Side-chain replacements in a nanobody directed at an acidic surface of a DUF3343 protein

A surface that mixes carboxylates with hydrophobic side chains poses a chemical problem: a binder must cover the nonpolar patches without stripping water from acids that it cannot pair. The site studied here, on a DUF3343 domain-containing protein from Eubacteriales Family XIII. Incertae Sedis, was of this kind. The binder was a nanobody, numbered sequentially along its chain, as was the target. All structures and effects were computed, and each verdict came from a score for the predicted interface, with no assay behind it.

The target sequence, possibly one domain of the protein, was: MEYIVTFHTHFDALQYERFLKKEGIKGKLQPVPRALSSSCGTCVKFAAKEPAEENPKFVDHEFEKLFAVGDDGYVFLADGDADGL

The starting nanobody was: QVQLQESGGGLVQAGGSLRLSCAASGRTDSTLSMGWFRKAPGKEREFVAAITLRNDSTYYADSVKGRFAFSRDNAKNTVYLQMNSLKPEDTAVYYCVAGGFSAALLAREEYVKYWGQGTQVTVSS

Modelled complex:
Amino acid sequence: MEYIVTFHTHFDALQYERFLKKEGIKGKLQPVPRALSSSCGTCVKFAAKEPAEENPKFVDHEFEKLFAVGDDGYVFLADGDADGL
Amino acid sequence: QVQLQESGGGLVQAGGSLRLSCAASGRTDSTLSMGWFRKAPGKEREFVAAITLRNDSTYYADSVKGRFAFSRDNAKNTVYLQMNSLKPEDTAVYYCVAGGFSAALLAREEYVKYWGQGTQVTVSS
């Protein structure tokens, strides 16, 4: 399954890419796809066999939103915003 | 902001049934899962059940599997927990919860974003 993670800042995107590298997962920093909106214009794309939205290791980071990449577009899977202010 | 309103609590004899309801209102576009925790006197608050709203995938605590069942109204931001074969140990205040993660993660309090005010369930012997 392919995933896209969006971020509030470019720094958070770089931190997520570093996490993926530590896990042996190839993460790609790329522009946010036009169909998605984001606070910063950079996202991270990666593939994982397990459901990323159900595994703490993929979601215990600073991120904005997690999507699955499907044939028909993007599926919103998790909201990383920790506050409801 | 999301507000959660529970209903359906009450007093029931052991072996009986109750159905809890929780309605979510406000800014619900990032509410991706809903569920229930409970707090019994002298015990720590514990996870009961959760549902992922996009696909109706459910997760239950071992203590309630086979006795409690989730459902939801397709046209409403309301989830239901059918509680059957109730036991005195099910006596607790039941809290509706919601978060921006899957039902599997909502089982852990750190992934809960919103809490309801609670509804009392009392199961007499």

On the target, the site comprised a helical stretch and adjoining loop (E53 to F63), a strand (V75 to D79) and the tail beyond it (G80 to L85). In the starting model, binder S30 and L32 in CDR1 and R54 in CDR2 met the strand, with R54 also forming a salt bridge to target E53. CDR3 ran along the helical stretch and reached the strand and tail. Each variant was made from, and compared with, the best design so far, termed the reference.

The replacement Y114R, in CDR3, was predicted to improve binding and became the reference. The tyrosine had only grazed target G84, and the arginine similarly grazed L85. Next to it, binder K113 gained a hydrogen bond to the backbone of target D79 and lost its packing against D83. With so little direct contact, the benefit may have come from placing a positive charge near an acidic tail.

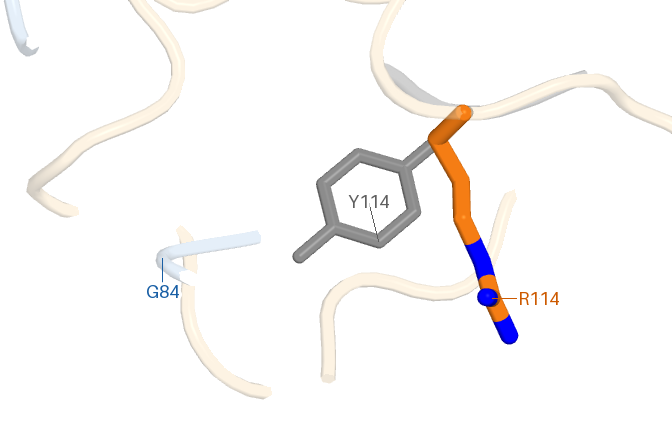
Y114R near target G84, with the old side chain in gray, the new one in orange and target residues in blue, as in the other close-ups. Only one of the repeated predictions is pictured each time, with dashes for its possible hydrogen bonds; some don't hold up in repeat predictions, and the text doesn't count them.

A104I, also in CDR3, made a far poorer predicted binder and was discarded. The alanine had rested against target E54, whereas the variant could not be placed on the target with confidence. A bulkier, branched side chain may have been hard to accommodate against the helix in this background.

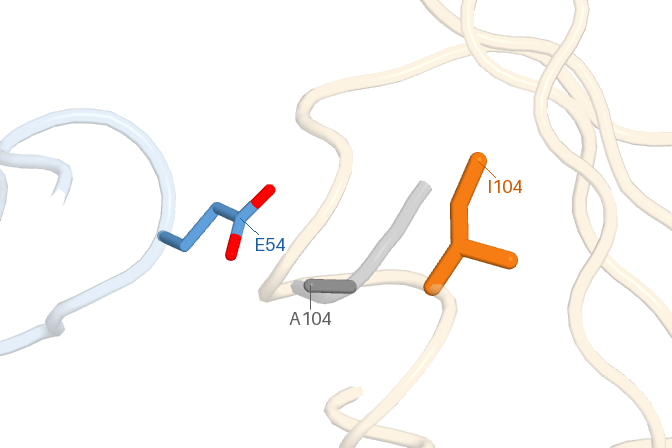
A104I beside target E54, with the variant laid onto the earlier design's pose.

With G99S/A104I, computed binding went up, and the pair entered the reference. I104 lay against target E54 as the alanine had, while binder F101 lost its contact with target A78 and binder L105 its contact with E54. Neither glycine nor serine at CDR3 position 99 touched the target consistently. Yet the serine was all that distinguished this variant from the previous one, which suggested an indirect benefit, perhaps through restraining a flexible loop.

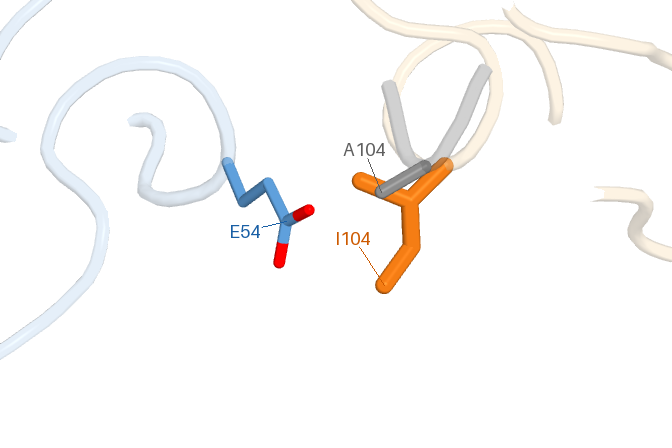
A104I beside target E54, in the variant that also carried G99S.

R108W left predicted binding about the same and was not kept. This CDR3 arginine had brushed target P56 and D60, and the tryptophan made no persistent contact. The charge at this peripheral position therefore appeared dispensable.

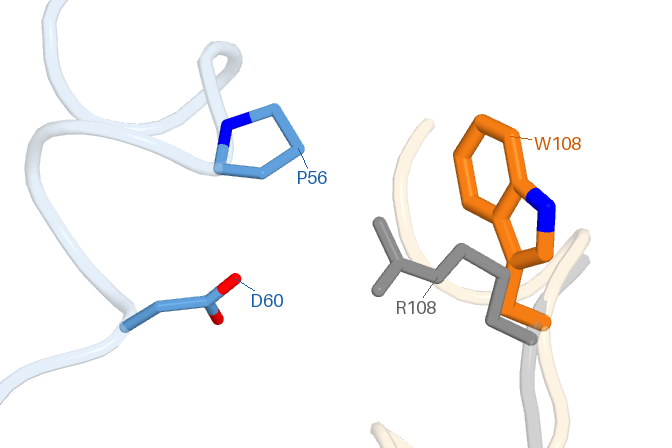
R108W with target P56 and D60.

The variant R54Y/L105V was inferior by the score, so the reference stood. Tyrosine at 54 retained contact with target L77 but gave up V75 and the salt bridge to E53. Valine at 105 lay against target E54 and V59 instead of P56, and binder L32 lost L77. New contacts from binder V2 and T28 to the end of the target's tail did not compensate. The broken ion pair was a plausible cause, although the two replacements were not tested apart.

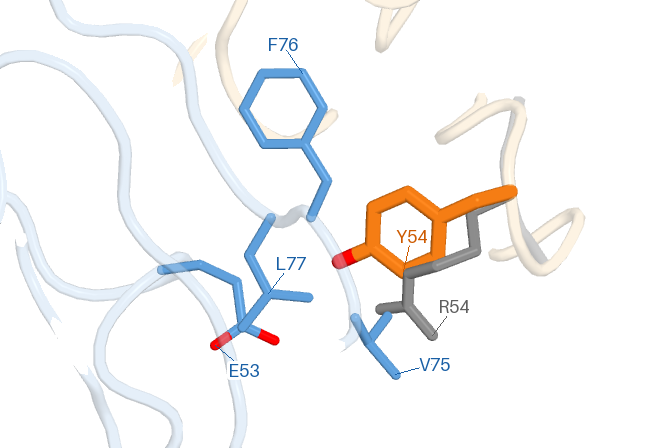
R54Y with target E53, V75, F76 and L77.

I104A gave a better predicted binder and was carried forward. The restored alanine still touched target E54, binder L105 regained its contact there, and binder Y59 in CDR2 formed a hydrogen bond to the same glutamate, although S102 lost its bond to the backbone of target E53. The smaller side chain probably let its neighbors approach the helix. The new reference differed from the Y114R design only by G99S, which confirmed the serine as the source of the earlier gain.

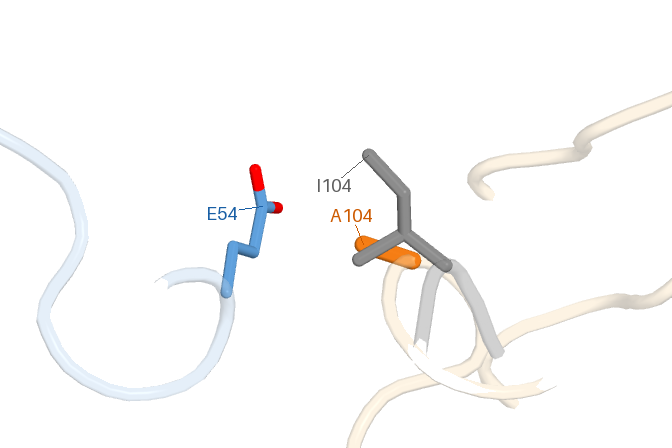
I104A beside target E54.

T31Y/R54V was predicted to impair binding and was set aside. In CDR1, the threonine had lightly touched target L85, and the tyrosine found no lasting partner. Valine at 54 lost the E53 salt bridge and the L77 contact, keeping only a marginal approach to V75, and binder S30 came away from target D79. Both variants that removed R54 had thus fared worse, consistent with a useful ion pair, though each carried a second replacement.

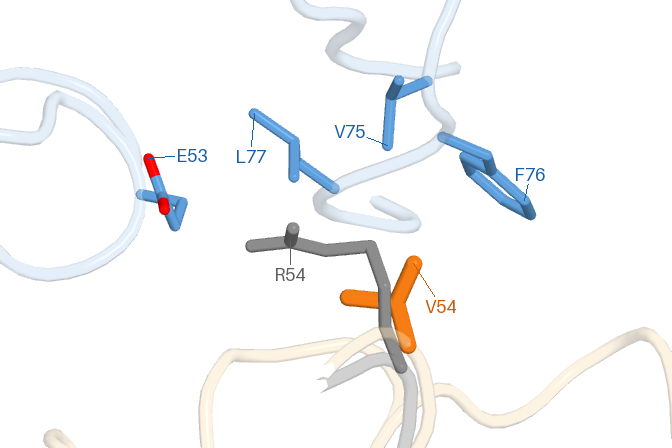
R54V with target E53, V75, F76 and L77.

For G100R/Y111K, computed binding went down sharply, and neither replacement was retained. In the reference, the backbone of G100 was hydrogen-bonded to that of target D79, and Y111 bonded to target D60. The variant yielded no reliable complex, so the loss could not be traced to either CDR3 position. Adding positive charge was evidently not sufficient, even against this acidic surface.

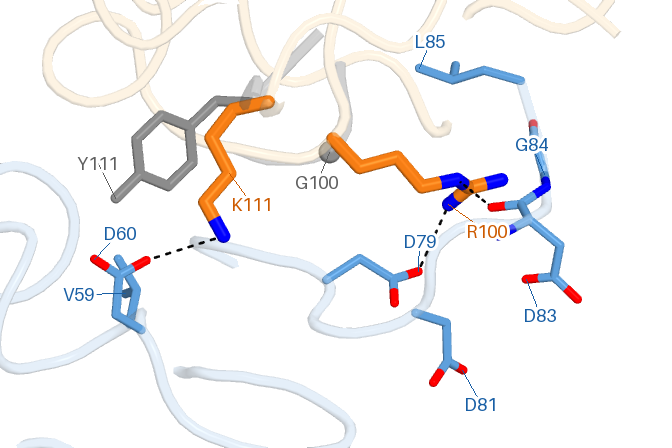
G100R/Y111K with target V59, D60, D79 and neighboring tail residues.

Y111W scored about level with the reference, which remained in place. The hydrogen bond to target D60 gave way to packing of the indole against P56, V59 and D60. Broader nonpolar contact seemed to make up for the lost polar one.

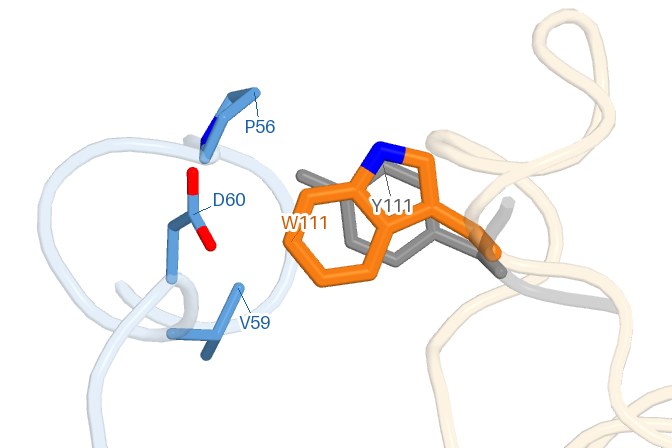
Y111W with target P56, V59 and D60.

R108P was far inferior by the score and was dropped. The arginine had made only glancing contact with target P56 and D60, yet the proline variant had no dependable binding geometry. Since tryptophan had been tolerated here, the likely cause was proline's constrained backbone and missing amide hydrogen, which could have distorted CDR3.

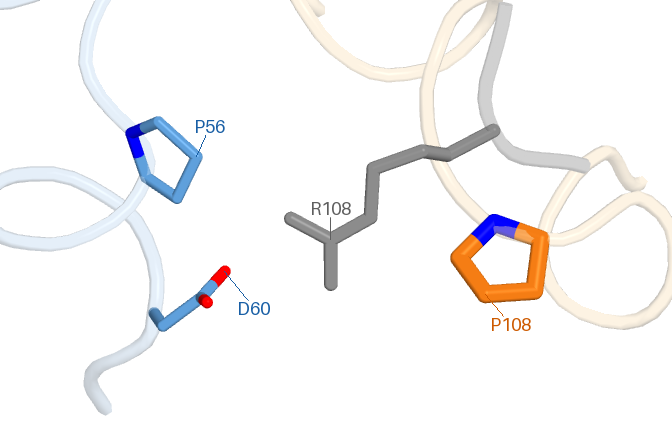
R108P near target P56 and D60, with the variant laid onto the earlier design's pose.

S30A/G100T produced no clear change in computed binding and was not adopted. Alanine at 30 lost the serine's hydrogen bond and close packing with target D79, and only skimmed D79, G84 and L85. Threonine at 100 preserved the backbone pairing with D79, added a further hydrogen bond to that residue's backbone, and lay against D79, G84 and L85. Binder F101 also recovered target A78. A loss at one position may have offset a gain at the other.

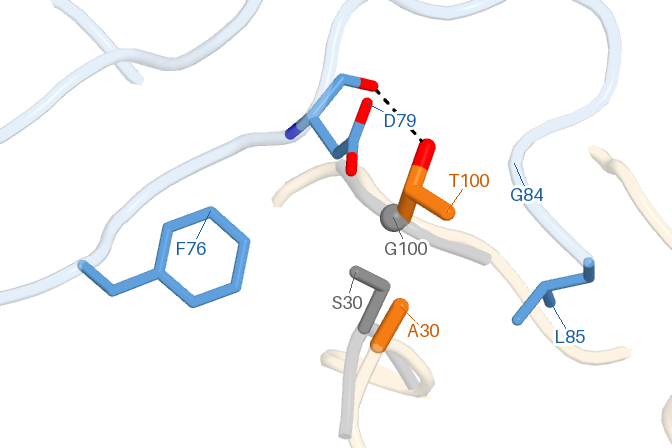
S30A/G100T with target F76, D79, G84 and L85.

S99D was predicted to impair binding severely, and the serine stayed. Both side chains made only faint contact with target L85. The variant even gained contacts, from binder F101 to target A78, S102 to the E53 backbone and K113 to D83, so the contacts did not explain the result. An added carboxylate may have been repelled by the acidic tail, or may have disturbed the loop that serine appeared to support.

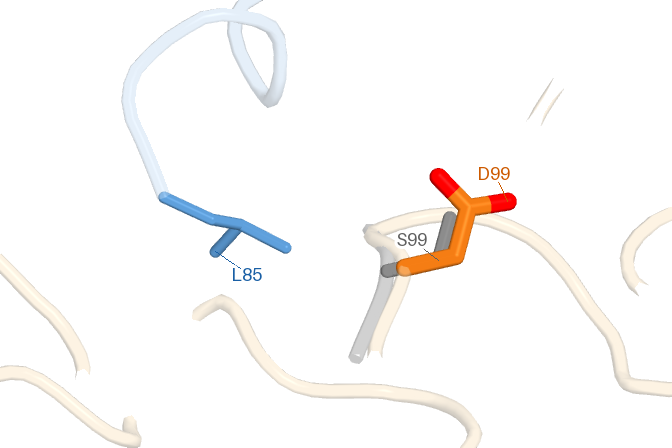
S99D near target L85.

F101R was neither a better nor a poorer predicted binder, and it was not taken forward. The phenylalanine had sat against target V59 and F63. The arginine kept the F63 contact and hydrogen-bonded to the backbones of V59 and D79, while binder V2 and T28 engaged target L85. Its aliphatic stem and polar tip together appeared to substitute for the ring.

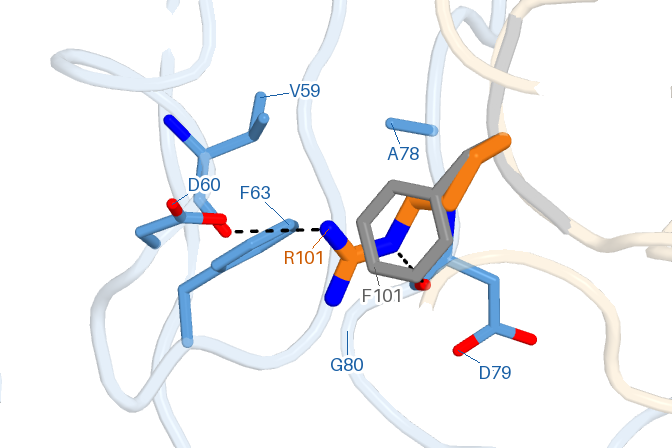
F101R with target V59, D60, F63, A78, D79 and G80.

G100I sent computed binding steeply down and was rejected. The glycine had paired with the backbone of target D79, but no trustworthy arrangement emerged for the isoleucine variant. Branching alone was an unlikely explanation, because threonine had been accepted, albeit alongside S30A. Isoleucine is larger and has no hydroxyl to offer the polar backbone nearby.

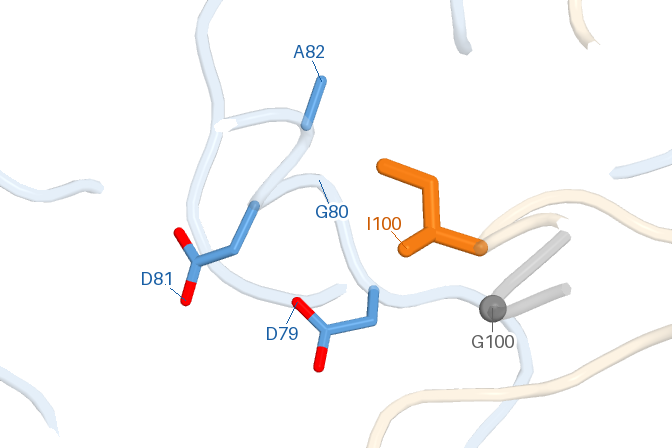
G100I with target D79, G80, D81 and A82.

L105Y proved a much poorer predicted binder, leaving the reference unchanged. The leucine had fitted against target E54 and P56, whereas the position of the tyrosine variant on the target was uncertain. A long, rigid ring with a polar tip probably suited this spot on the helix less well than a compact aliphatic group.

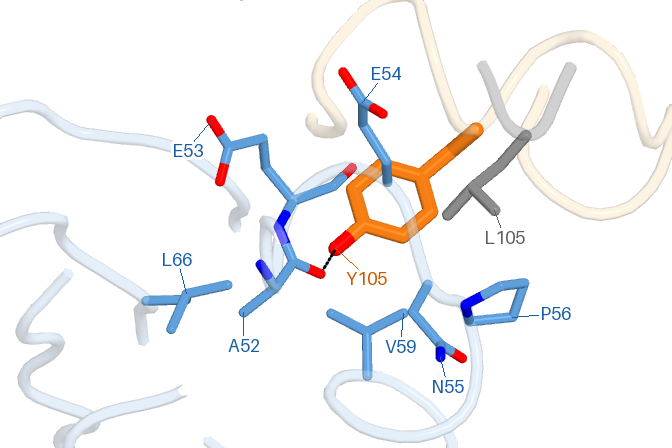
L105Y with target E53, E54, N55, P56, V59 and L66.

Y111W/R114Y was predicted to impair binding and was not retained. W111 again traded the hydrogen bond to target D60 for packing against P56, V59 and D60. R114, which by this stage lay against target L85 and bonded to its backbone, gave way to a tyrosine that made equivalent contacts with G84. Because Y111W alone had been neutral, the loss pointed to R114Y, in agreement with the earlier preference for a cation there.

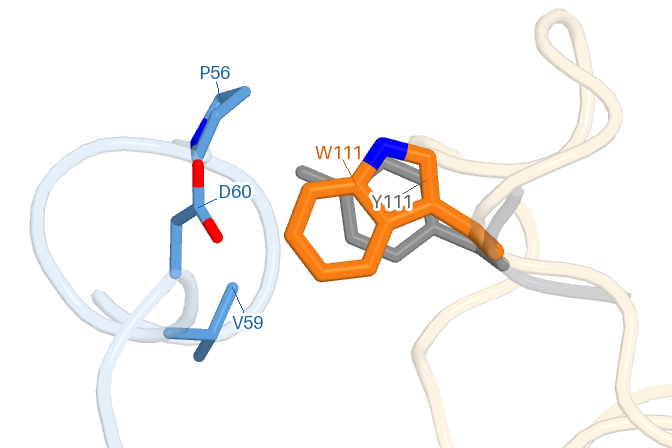
Y111W with target P56, V59 and D60, in the variant that also carried R114Y.

With T31D/S102G, computed binding fell far below that of the reference, which was kept. Aspartate at 31 lost the threonine's slight contact with target L85, and glycine at 102 scarcely reached target E53, against which the serine had packed. The nanobody shifted on the target, and binder Y59 lost its hydrogen bond to E54. Charge repulsion, a looser CDR3 or both could have been responsible.

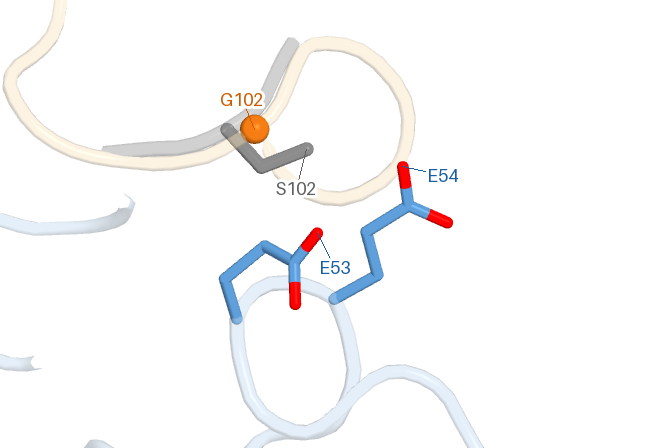
S102G with target E53 and E54, in the variant that also carried T31D.

The best design overall was therefore G99S/Y114R, the reference established when A104 was restored. It was far superior to the starting nanobody by the score, and its interface was predicted with confidence.

Its sequence was: QVQLQESGGGLVQAGGSLRLSCAASGRTDSTLSMGWFRKAPGKEREFVAAITLRNDSTYYADSVKGRFAFSRDNAKNTVYLQMNSLKPEDTAVYYCVASGFSAALLAREEYVKRWGQGTQVTVSS

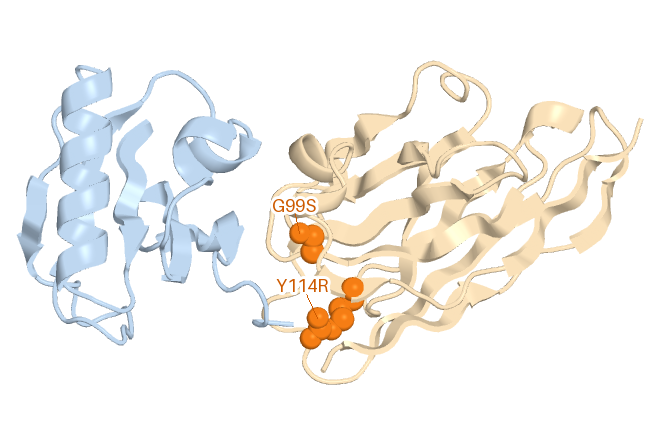
The final complex, with the target in pale blue, the binder in pale orange and the side chains that differ from the start as orange spheres.

Taken together, the predictions favored a binder that met the target's strand with a hydrophobic L32 against F76, L77 and A78, and with hydrogen bonds from S30 and the backbone of G100 to D79. Along the helical stretch they favored a small alanine at 104, leucine at 105 against target E54 and P56, and the retention of S102 and Y59 beside target E53 and E54. Positive charge was favored at particular places: R114 by the tail and, less certainly, R54 opposite target E53. Serine was preferred at 99, apparently for an indirect reason. There was latitude at 101 (phenylalanine or arginine), 108 (arginine or tryptophan) and 111 (tyrosine or tryptophan). The features to avoid, by these predictions, were a large side chain at 100, added bulk at 104 or 105, proline at 108, and a new carboxylate near the acidic tail, at 99 and possibly at 31.